# Reading a nanobody interface on a DUF2218 protein

The target is a DUF2218 domain-containing protein from Pseudomonas. Its site is largely helical, combining a row of acidic side chains with nonpolar surface and several histidines and basic residues. The binder is a nanobody.

Target sequence: MTISTARITTATPSRYITRLCKHWGHKFEVTFDEQKGLIQFPAGTCQLEAQDGVLLAKIEFPSEDLEKMEEVVADHLQRMGSGEALIIEWARA

Starting nanobody: EVQLVESGGGVVQPGRSLRLSCAASGFLLNDYYIHWVRQAPGKGLEWIGNITTRGRTFYNPSLKSLVTISRDDSTNTLYLQMNSLRAEDTAIYYCARADPDNVFFPISGFDYWGKGTLVTVSS

Predicted starting complex, target first:
Amino acid sequence: MTISTARITTATPSRYITRLCKHWGHKFEVTFDEQKGLIQFPAGTCQLEAQDGVLLAKIEFPSEDLEKMEEVVADHLQRMGSGEALIIEWARA
Amino acid sequence: EVQLVESGGGVVQPGRSLRLSCAASGFLLNDYYIHWVRQAPGKGLEWIGNITTRGRTFYNPSLKSLVTISRDDSTNTLYLQMNSLRAEDTAIYYCARADPDNVFFPISGFDYWGKGTLVTVSS
Repeated sequence: MTISTARITTATPSRYITRLCKHWGHKFEVTFDEQKGLIQFPAGTCQLEAQDGVLLAKIEFPSEDLEKMEEVVADHLQRMGSGEALIIEWARA
Repeated sequence: EVQLVESGGGVVQPGRSLRLSCAASGFLLNDYYIHWVRQAPGKGLEWIGNITTRGRTFYNPSLKSLVTISRDDSTNTLYLQMNSLRAEDTAIYYCARADPDNVFFPISGFDYWGKGTLVTVSS
């Protein structure tokens, strides 16, 4: 299992958590509130945390899946923003 | 109406290259994950690779050095470049559309498929 994180500047981090977790709650096990979200995928997890002006995203997957899941999570966050352009840069731990 | 149409198949000699096309209509390619899949005679479906909504490509590790997927958004067309073709690359080649939410699920989750284009690698 390998961890990747992104620190995403946005004025509305809680909105992204709520939207993404509601979106994926139809397919996966999800728990969330306005400050934190956890999405349980078959092979790993995505954790979201709202801070002042920042959305923290942390994913944990087998190393062979991590690059694909970085892309999937980034794609979905971009879609949740209703046109806000996010800068999403992943850092491996 | 959603349509995917593959073309560019045919008979090709071993060691040669071939580029397949997949023309999409009824939707924009960059709104979906688009996949290339092949089926050799008497075999199951084999995933080749995909291109994501953001244009990133991922490949089957066993084929990674032999194939390249690209997309031309201005013509709404997907390409599969295949190099150093071998007899075992003989197959029907399909392009298929997937919702981005279909992240770990197998080929059975692809919602629209082309009819395929036959590639025969023969001397």

All structures and binding effects described here are computed predictions, not measurements. Numbering is sequential along each chain and follows no antibody scheme. Replacements are always in the binder, and each mutant is compared with its parent, the best design up to that point.

## The acidic helix and the surfaces facing CDR3

Thr52→Asn/Arg54→Leu alters two CDR2 residues. Thr52 hydrogen-bonds to target Glu71, and Arg54 forms salt bridges with target Glu71 and Asp75. Swapping in this pair is predicted to leave the nanobody a weaker binder, so the parent stays. The mutant cannot be placed reliably on the target. Leucine cannot pair with a carboxylate, which is a plausible cause, but the asparagine may contribute too.

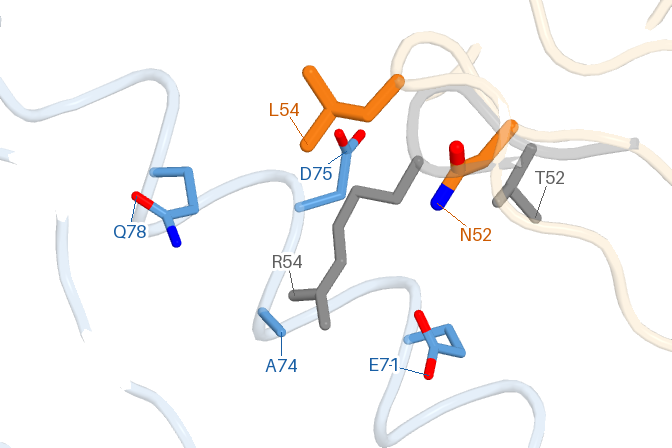
Thr52→Asn/Arg54→Leu is shown with old side chains gray, new ones orange, and target Glu71, Ala74, Asp75 and Gln78 blue. In every panel, a dashed line is a polar contact in that particular model; some don't hold up in repeat predictions, and the text doesn't count them.

Thr53→His replaces a CDR2 residue that hydrogen-bonds to target Asp75. Carrying histidine, the nanobody is expected to be a weaker binder than the parent, which is retained. The new contacts are uncertain, but a rigid imidazole ring may be poorly shaped to reach that carboxylate.

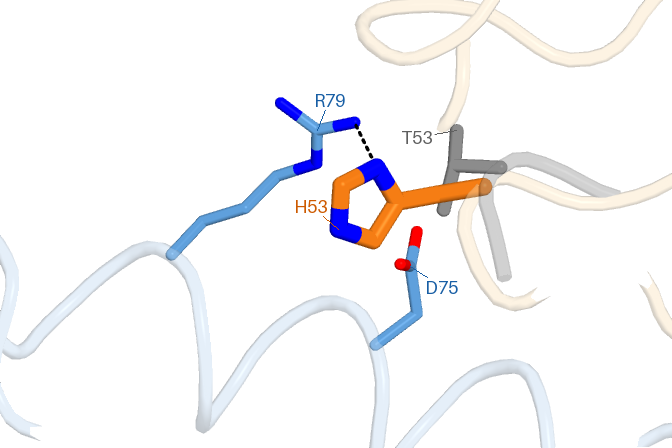
Thr53→His appears beside target Asp75 and Arg79.

Thr52→Tyr/Asp101→Gln changes the threonine bonded to target Glu71 together with a CDR3 aspartate. Asp101 hydrogen-bonds to target His23, Trp24 and His76 and forms a salt bridge with target Lys27. After these replacements, the predicted affinity is lower, and neither is kept. No dependable bound structure emerges. The lost negative charge, the bulk of tyrosine, or both could be responsible.

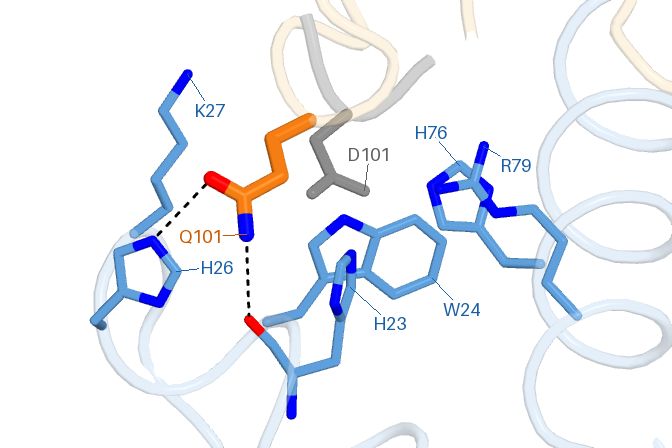
Asp101→Gln is drawn among target His23, Trp24, Lys27 and His76.

Tyr33→Gln/Phe104→Leu exchanges two aromatic residues. Tyr33, in CDR1, rests on target Val72 and Asp75 and hydrogen-bonds to the latter, while Phe104, in CDR3, lies against target Phe41, Phe61 and Met69. The computed outcome is a less stable complex, so the parent stands. The mutant's position is unresolved. Both new side chains offer less packing surface, but their effects cannot be separated.

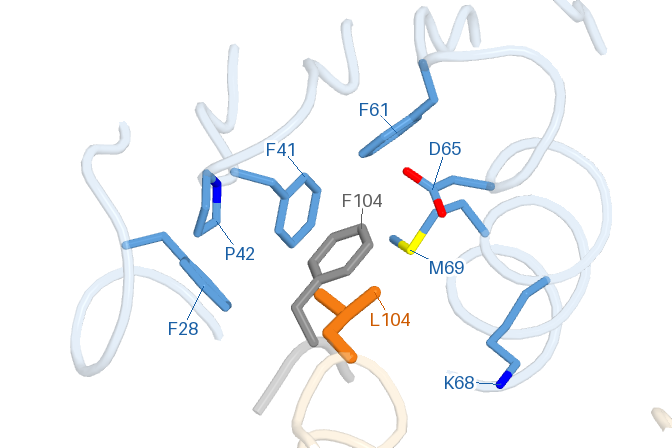
Phe104→Leu is shown near target Phe41, Phe61 and Met69.

Val103→Glu changes a CDR3 residue that touches target Val72. Once glutamate is introduced, the modelled interaction weakens, and valine stays. There is no trustworthy structure to inspect, though putting a charge against nonpolar surface probably costs hydration with little in return.

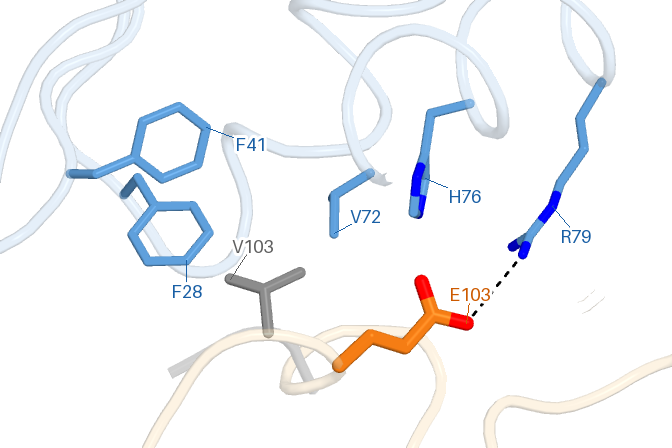
Val103→Glu appears with target Phe28, Phe41 and Val72.

Thr52→Arg/Asp101→Arg revisits the partner of target Glu71 and the aspartate that engages target His23, Trp24, Lys27 and His76. With both arginines, the binder is expected to bind much less tightly, and the mutant is dropped. Its contacts cannot be assigned. Charge reversal beside target Lys27 could be repulsive, and either long side chain could crowd the interface.

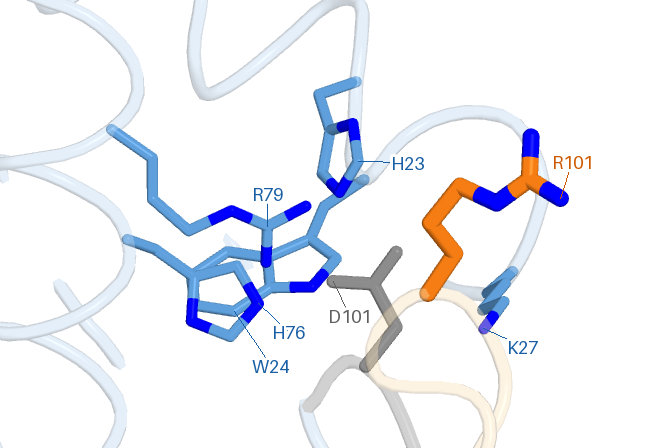
Asp101→Arg is laid onto the parent's pose beside target His23, Trp24, Lys27 and His76.

Thr53→Arg again replaces the threonine that hydrogen-bonds to target Asp75. Swapping in arginine is predicted to make the nanobody a stronger binder, and this mutant becomes the parent. Arg53 forms a salt bridge with target Asp75 and lies against target Arg79, despite their like charges. Binder Arg54 gives up its own bridge to Asp75, while the backbone of binder Asn30 bonds to target Arg79 and binder Val103 reaches target Met69. Arginine's reach and broad charged tip probably suit this position in a way histidine's ring does not.

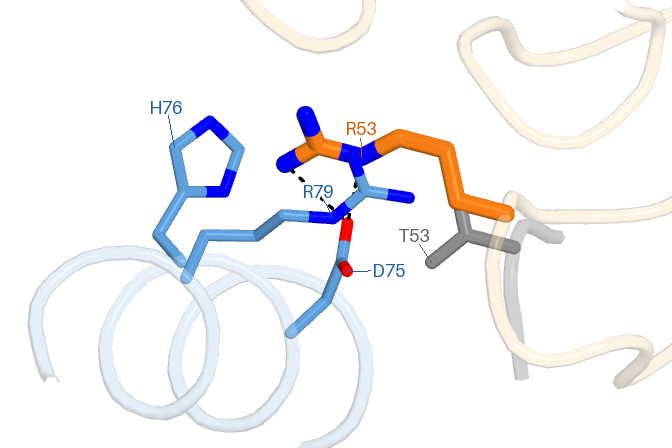
Thr53→Arg is shown with target Asp75, His76 and Arg79.

## CDR3 around target Lys68 and Met69

Val103→Ile/Phe105→Trp enlarges two CDR3 side chains. In the parent, Val103 touches target Met69 and Val72 and makes a backbone hydrogen bond to target Lys68, whereas Phe105 has no consistent target contact. Carrying both replacements, the nanobody is predicted to be a far stronger binder, and it becomes the parent. Ile103 nestles against target Phe28, Phe41 and Met69, and Trp105 lies against target Lys68. A broad indole suits lysine's long hydrocarbon stem, although this mutant alone cannot apportion the gain.

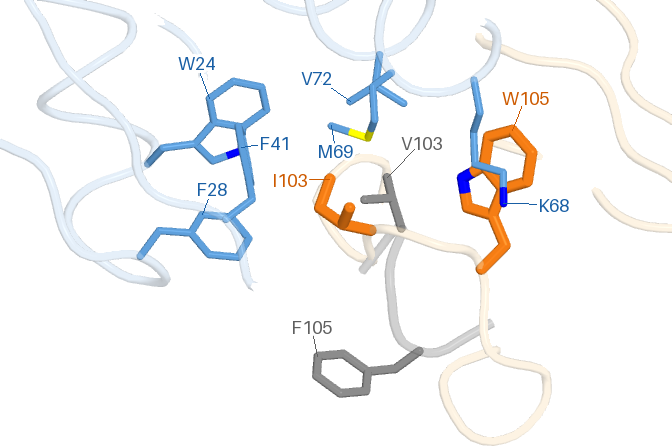
Val103→Ile/Phe105→Trp is drawn with target Phe28, Phe41, Lys68 and Met69.

Ala98→Gly/Phe104→Glu also lies within CDR3. Ala98 makes no lasting target contact, while Phe104 now rests on target Ala43, Phe61, Asp65 and Met69. After these replacements, the computed affinity is higher, and both are carried forward. Gly98 still has no steady partner, Glu104 only grazes target Pro42 and Lys68, and binder Ile103 gains a backbone hydrogen bond to target Lys68. The loop may settle more favorably, but the contacts do not clearly explain an improvement that sacrifices aromatic packing.

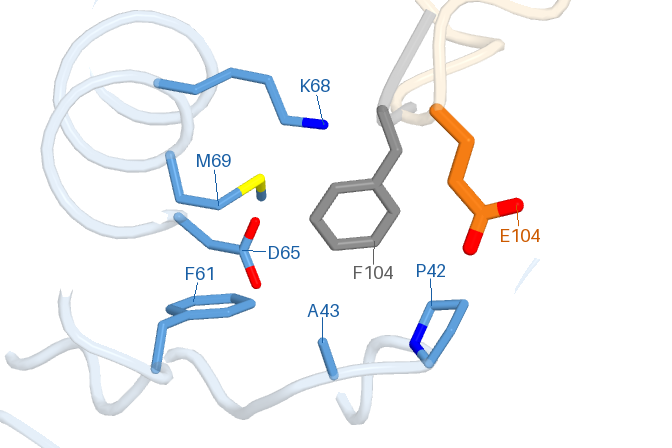
Phe104→Glu appears among target Pro42, Phe61, Asp65, Lys68 and Met69.

## Along the helix from target Glu67 to Arg79

Arg56→Lys/Ser108→Leu changes a CDR2 arginine that lies across target Glu67 and Glu71 and forms a salt bridge with Glu67. Ser108, in CDR3, has no regular target partner. The predicted outcome is an essentially unchanged complex, and the parent is kept. Lys56 preserves the packing and the bridge, and Leu108 adds no steady contact, suggesting that either basic residue can serve at position 56.

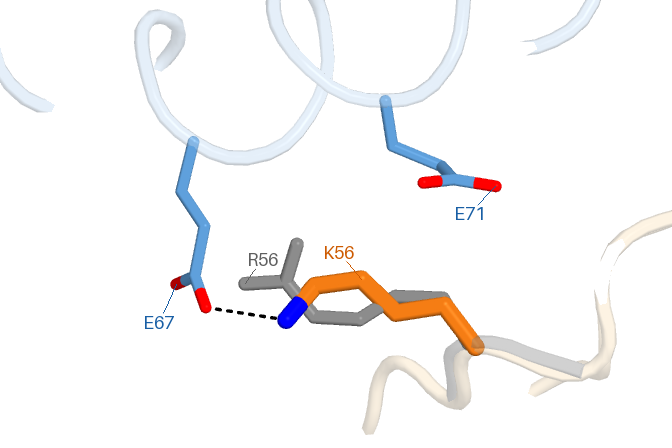
Arg56→Lys is shown beside target Glu67 and Glu71.

Arg54→His replaces the arginine that now pairs with target Glu71 and leans on target Ala74 and Asp75. Once histidine is introduced, the modelled interaction weakens sharply, so arginine remains. His54 hydrogen-bonds to target Glu71 and touches Asp75, but the salt bridge disappears, as does the backbone bond from binder Asn30 to target Arg79. A shorter, mostly neutral side chain appears to be a poor substitute on this acidic surface.

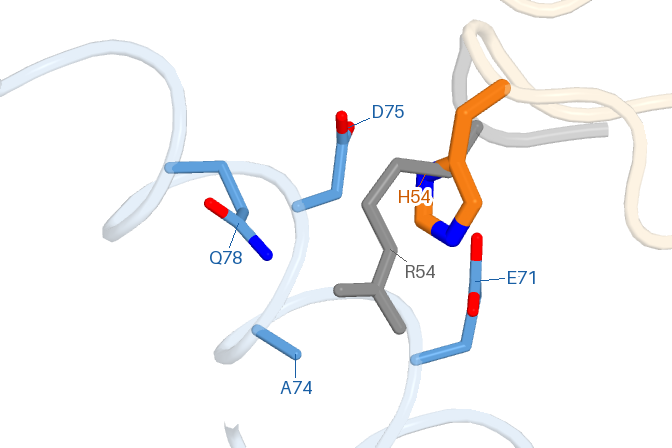
Arg54→His appears with target Glu71, Ala74, Asp75 and Gln78.

Asn30→Asp alters the CDR1 residue whose backbone bonds to target Arg79. With aspartate, the binder is expected to bind about as tightly, and the parent stays. Asp30 keeps the same bond and adds no salt bridge, probably because the contact depends little on the side chain.

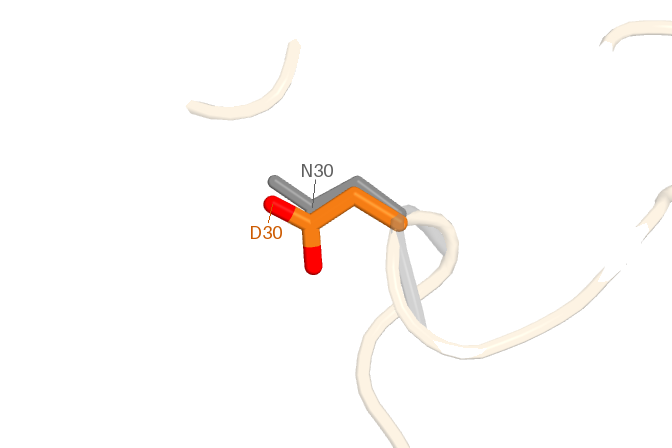
Asn30→Asp is shown with no target residue near enough to draw.

Arg56→Asn/Phe58→Met changes the arginine bridged to target Glu67 and a CDR2 ring that covers target Glu67, Lys68 and Glu71. Carrying this pair, the nanobody is predicted to be a weaker binder than the parent, and the mutant is set aside. Asn56 hydrogen-bonds to target Glu71 but leaves Glu67, while Met58 reaches only target Glu67 and Lys68. Binder Arg54 gains packing against target Glu71, and binder Asp101 a backbone bond to target Lys27. These gains apparently cannot offset the lost salt bridge, the lost ring, or both.

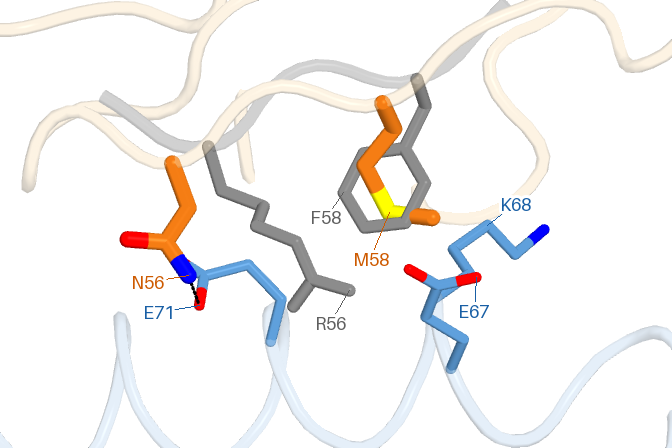
Arg56→Asn/Phe58→Met is drawn with target Glu67, Lys68 and Glu71.

## Target Asp75 and the nonpolar patch

Tyr33→Lys/Arg53→Gly replaces two partners of target Asp75. Tyr33 supplies a hydrogen bond and Arg53 a salt bridge, and the arginine also touches target Arg79. After these replacements, the predicted affinity is much lower, and the parent is retained. No reliable arrangement is found. Glycine has no side chain to offer the aspartate, and lysine may not reproduce tyrosine's fit, so either could matter.

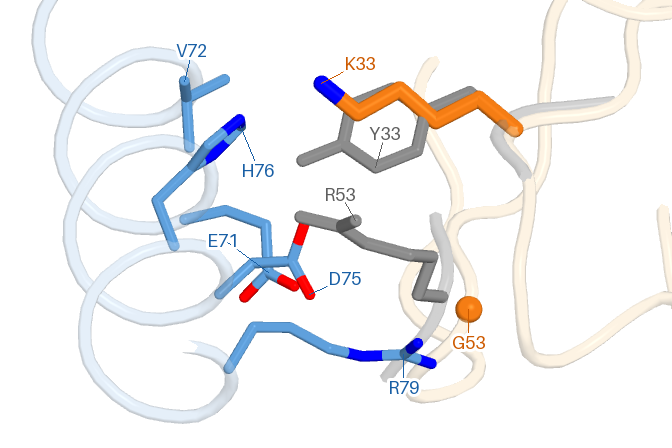
Tyr33→Lys/Arg53→Gly is laid onto the parent's pose near target Val72, Asp75 and Arg79.

Ile103→Val restores the starting residue where isoleucine touches target Phe28, Phe41 and Met69 and makes a backbone bond to target Lys68. The computed outcome is a complex of about equal stability, so isoleucine stays. Valine keeps these contacts and adds target Val72, while binder Glu104 settles against target Pro42. The extra methyl group seems dispensable here, which points to Trp105 as the likelier source of the earlier joint gain, although the loop has since changed.

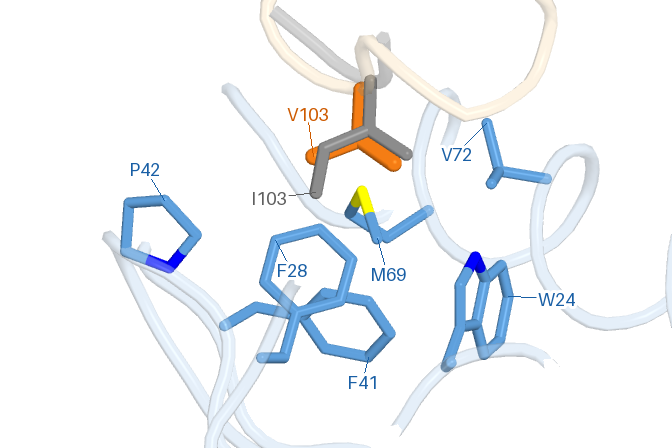
Ile103→Val appears among target Phe28, Phe41, Met69 and Val72.

Arg54→Tyr exchanges the arginine that bridges to target Glu71 and touches target Ala74 and Asp75. Once tyrosine is introduced, the predicted interaction weakens, and the parent stands. Tyr54 rests on target Asp75 and Gln78 and hydrogen-bonds to target Arg79, but no longer engages Glu71. As with histidine, new neutral contacts seem unable to replace the charge pair.

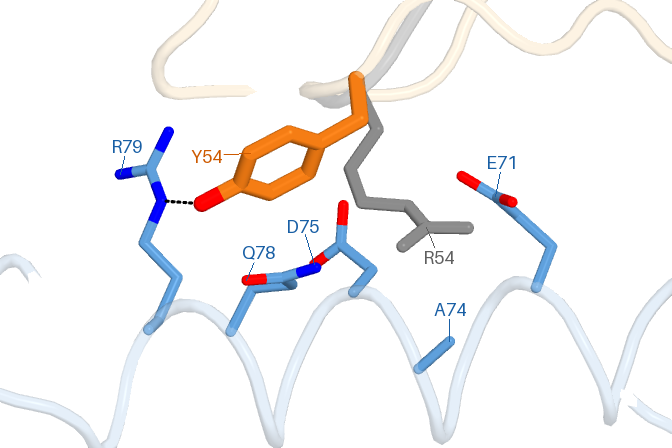
Arg54→Tyr is shown with target Glu71, Asp75, Gln78 and Arg79.

Arg53→Lys/Trp105→Tyr changes the arginine contacting target Asp75 and Arg79 and the indole lying on target Lys68. With this pair, the binder is expected to bind far less tightly, and neither replacement is kept. The bound geometry is too uncertain to read. Since positive charge and aromatic character are both preserved, exact side-chain shape probably matters at one or both positions.

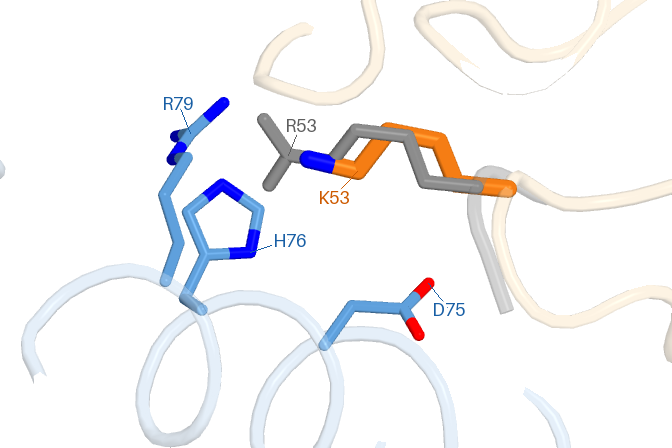
Arg53→Lys is drawn beside target Asp75, His76 and Arg79.

## The interface as a whole

The best design carries Thr53→Arg/Ala98→Gly/Val103→Ile/Phe104→Glu/Phe105→Trp. It is predicted to bind far better than the starting nanobody, and its interface is modelled with confidence.

Final nanobody: EVQLVESGGGVVQPGRSLRLSCAASGFLLNDYYIHWVRQAPGKGLEWIGNITRRGRTFYNPSLKSLVTISRDDSTNTLYLQMNSLRAEDTAIYYCARGDPDNIEWPISGFDYWGKGTLVTVSS

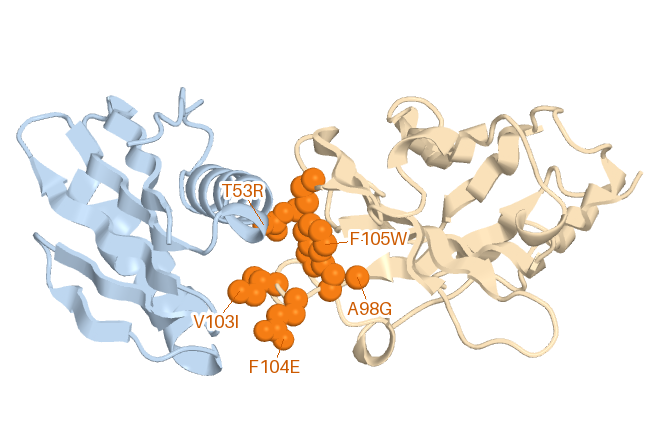
The whole final complex shows the target pale blue, the binder pale orange, and side chains differing from the start as orange spheres.

The predictions favor a positively charged CDR2 along the acidic helix: Arg53 for target Asp75, Arg54 for target Glu71, and arginine or lysine at 56 for target Glu67. Binder Tyr33, Thr52 and Phe58 add hydrogen bonds or packing there, and Asp101 bonds to target His23, Trp24 and His76. These four appear worth keeping, though they are changed only in double mutants. In the final model, binder Asp31 also pairs with target Arg79, and binder Asn102 bonds to target Lys27.

In CDR3, the predictions favor valine or isoleucine at 103 against the nonpolar patch and tryptophan at 105 against target Lys68. Position 104 need not be aromatic, at least alongside Gly98. They disfavor glutamate at 103, histidine at 53 and neutral replacements at 54, and, less certainly, removing or reversing the negative charge at 101.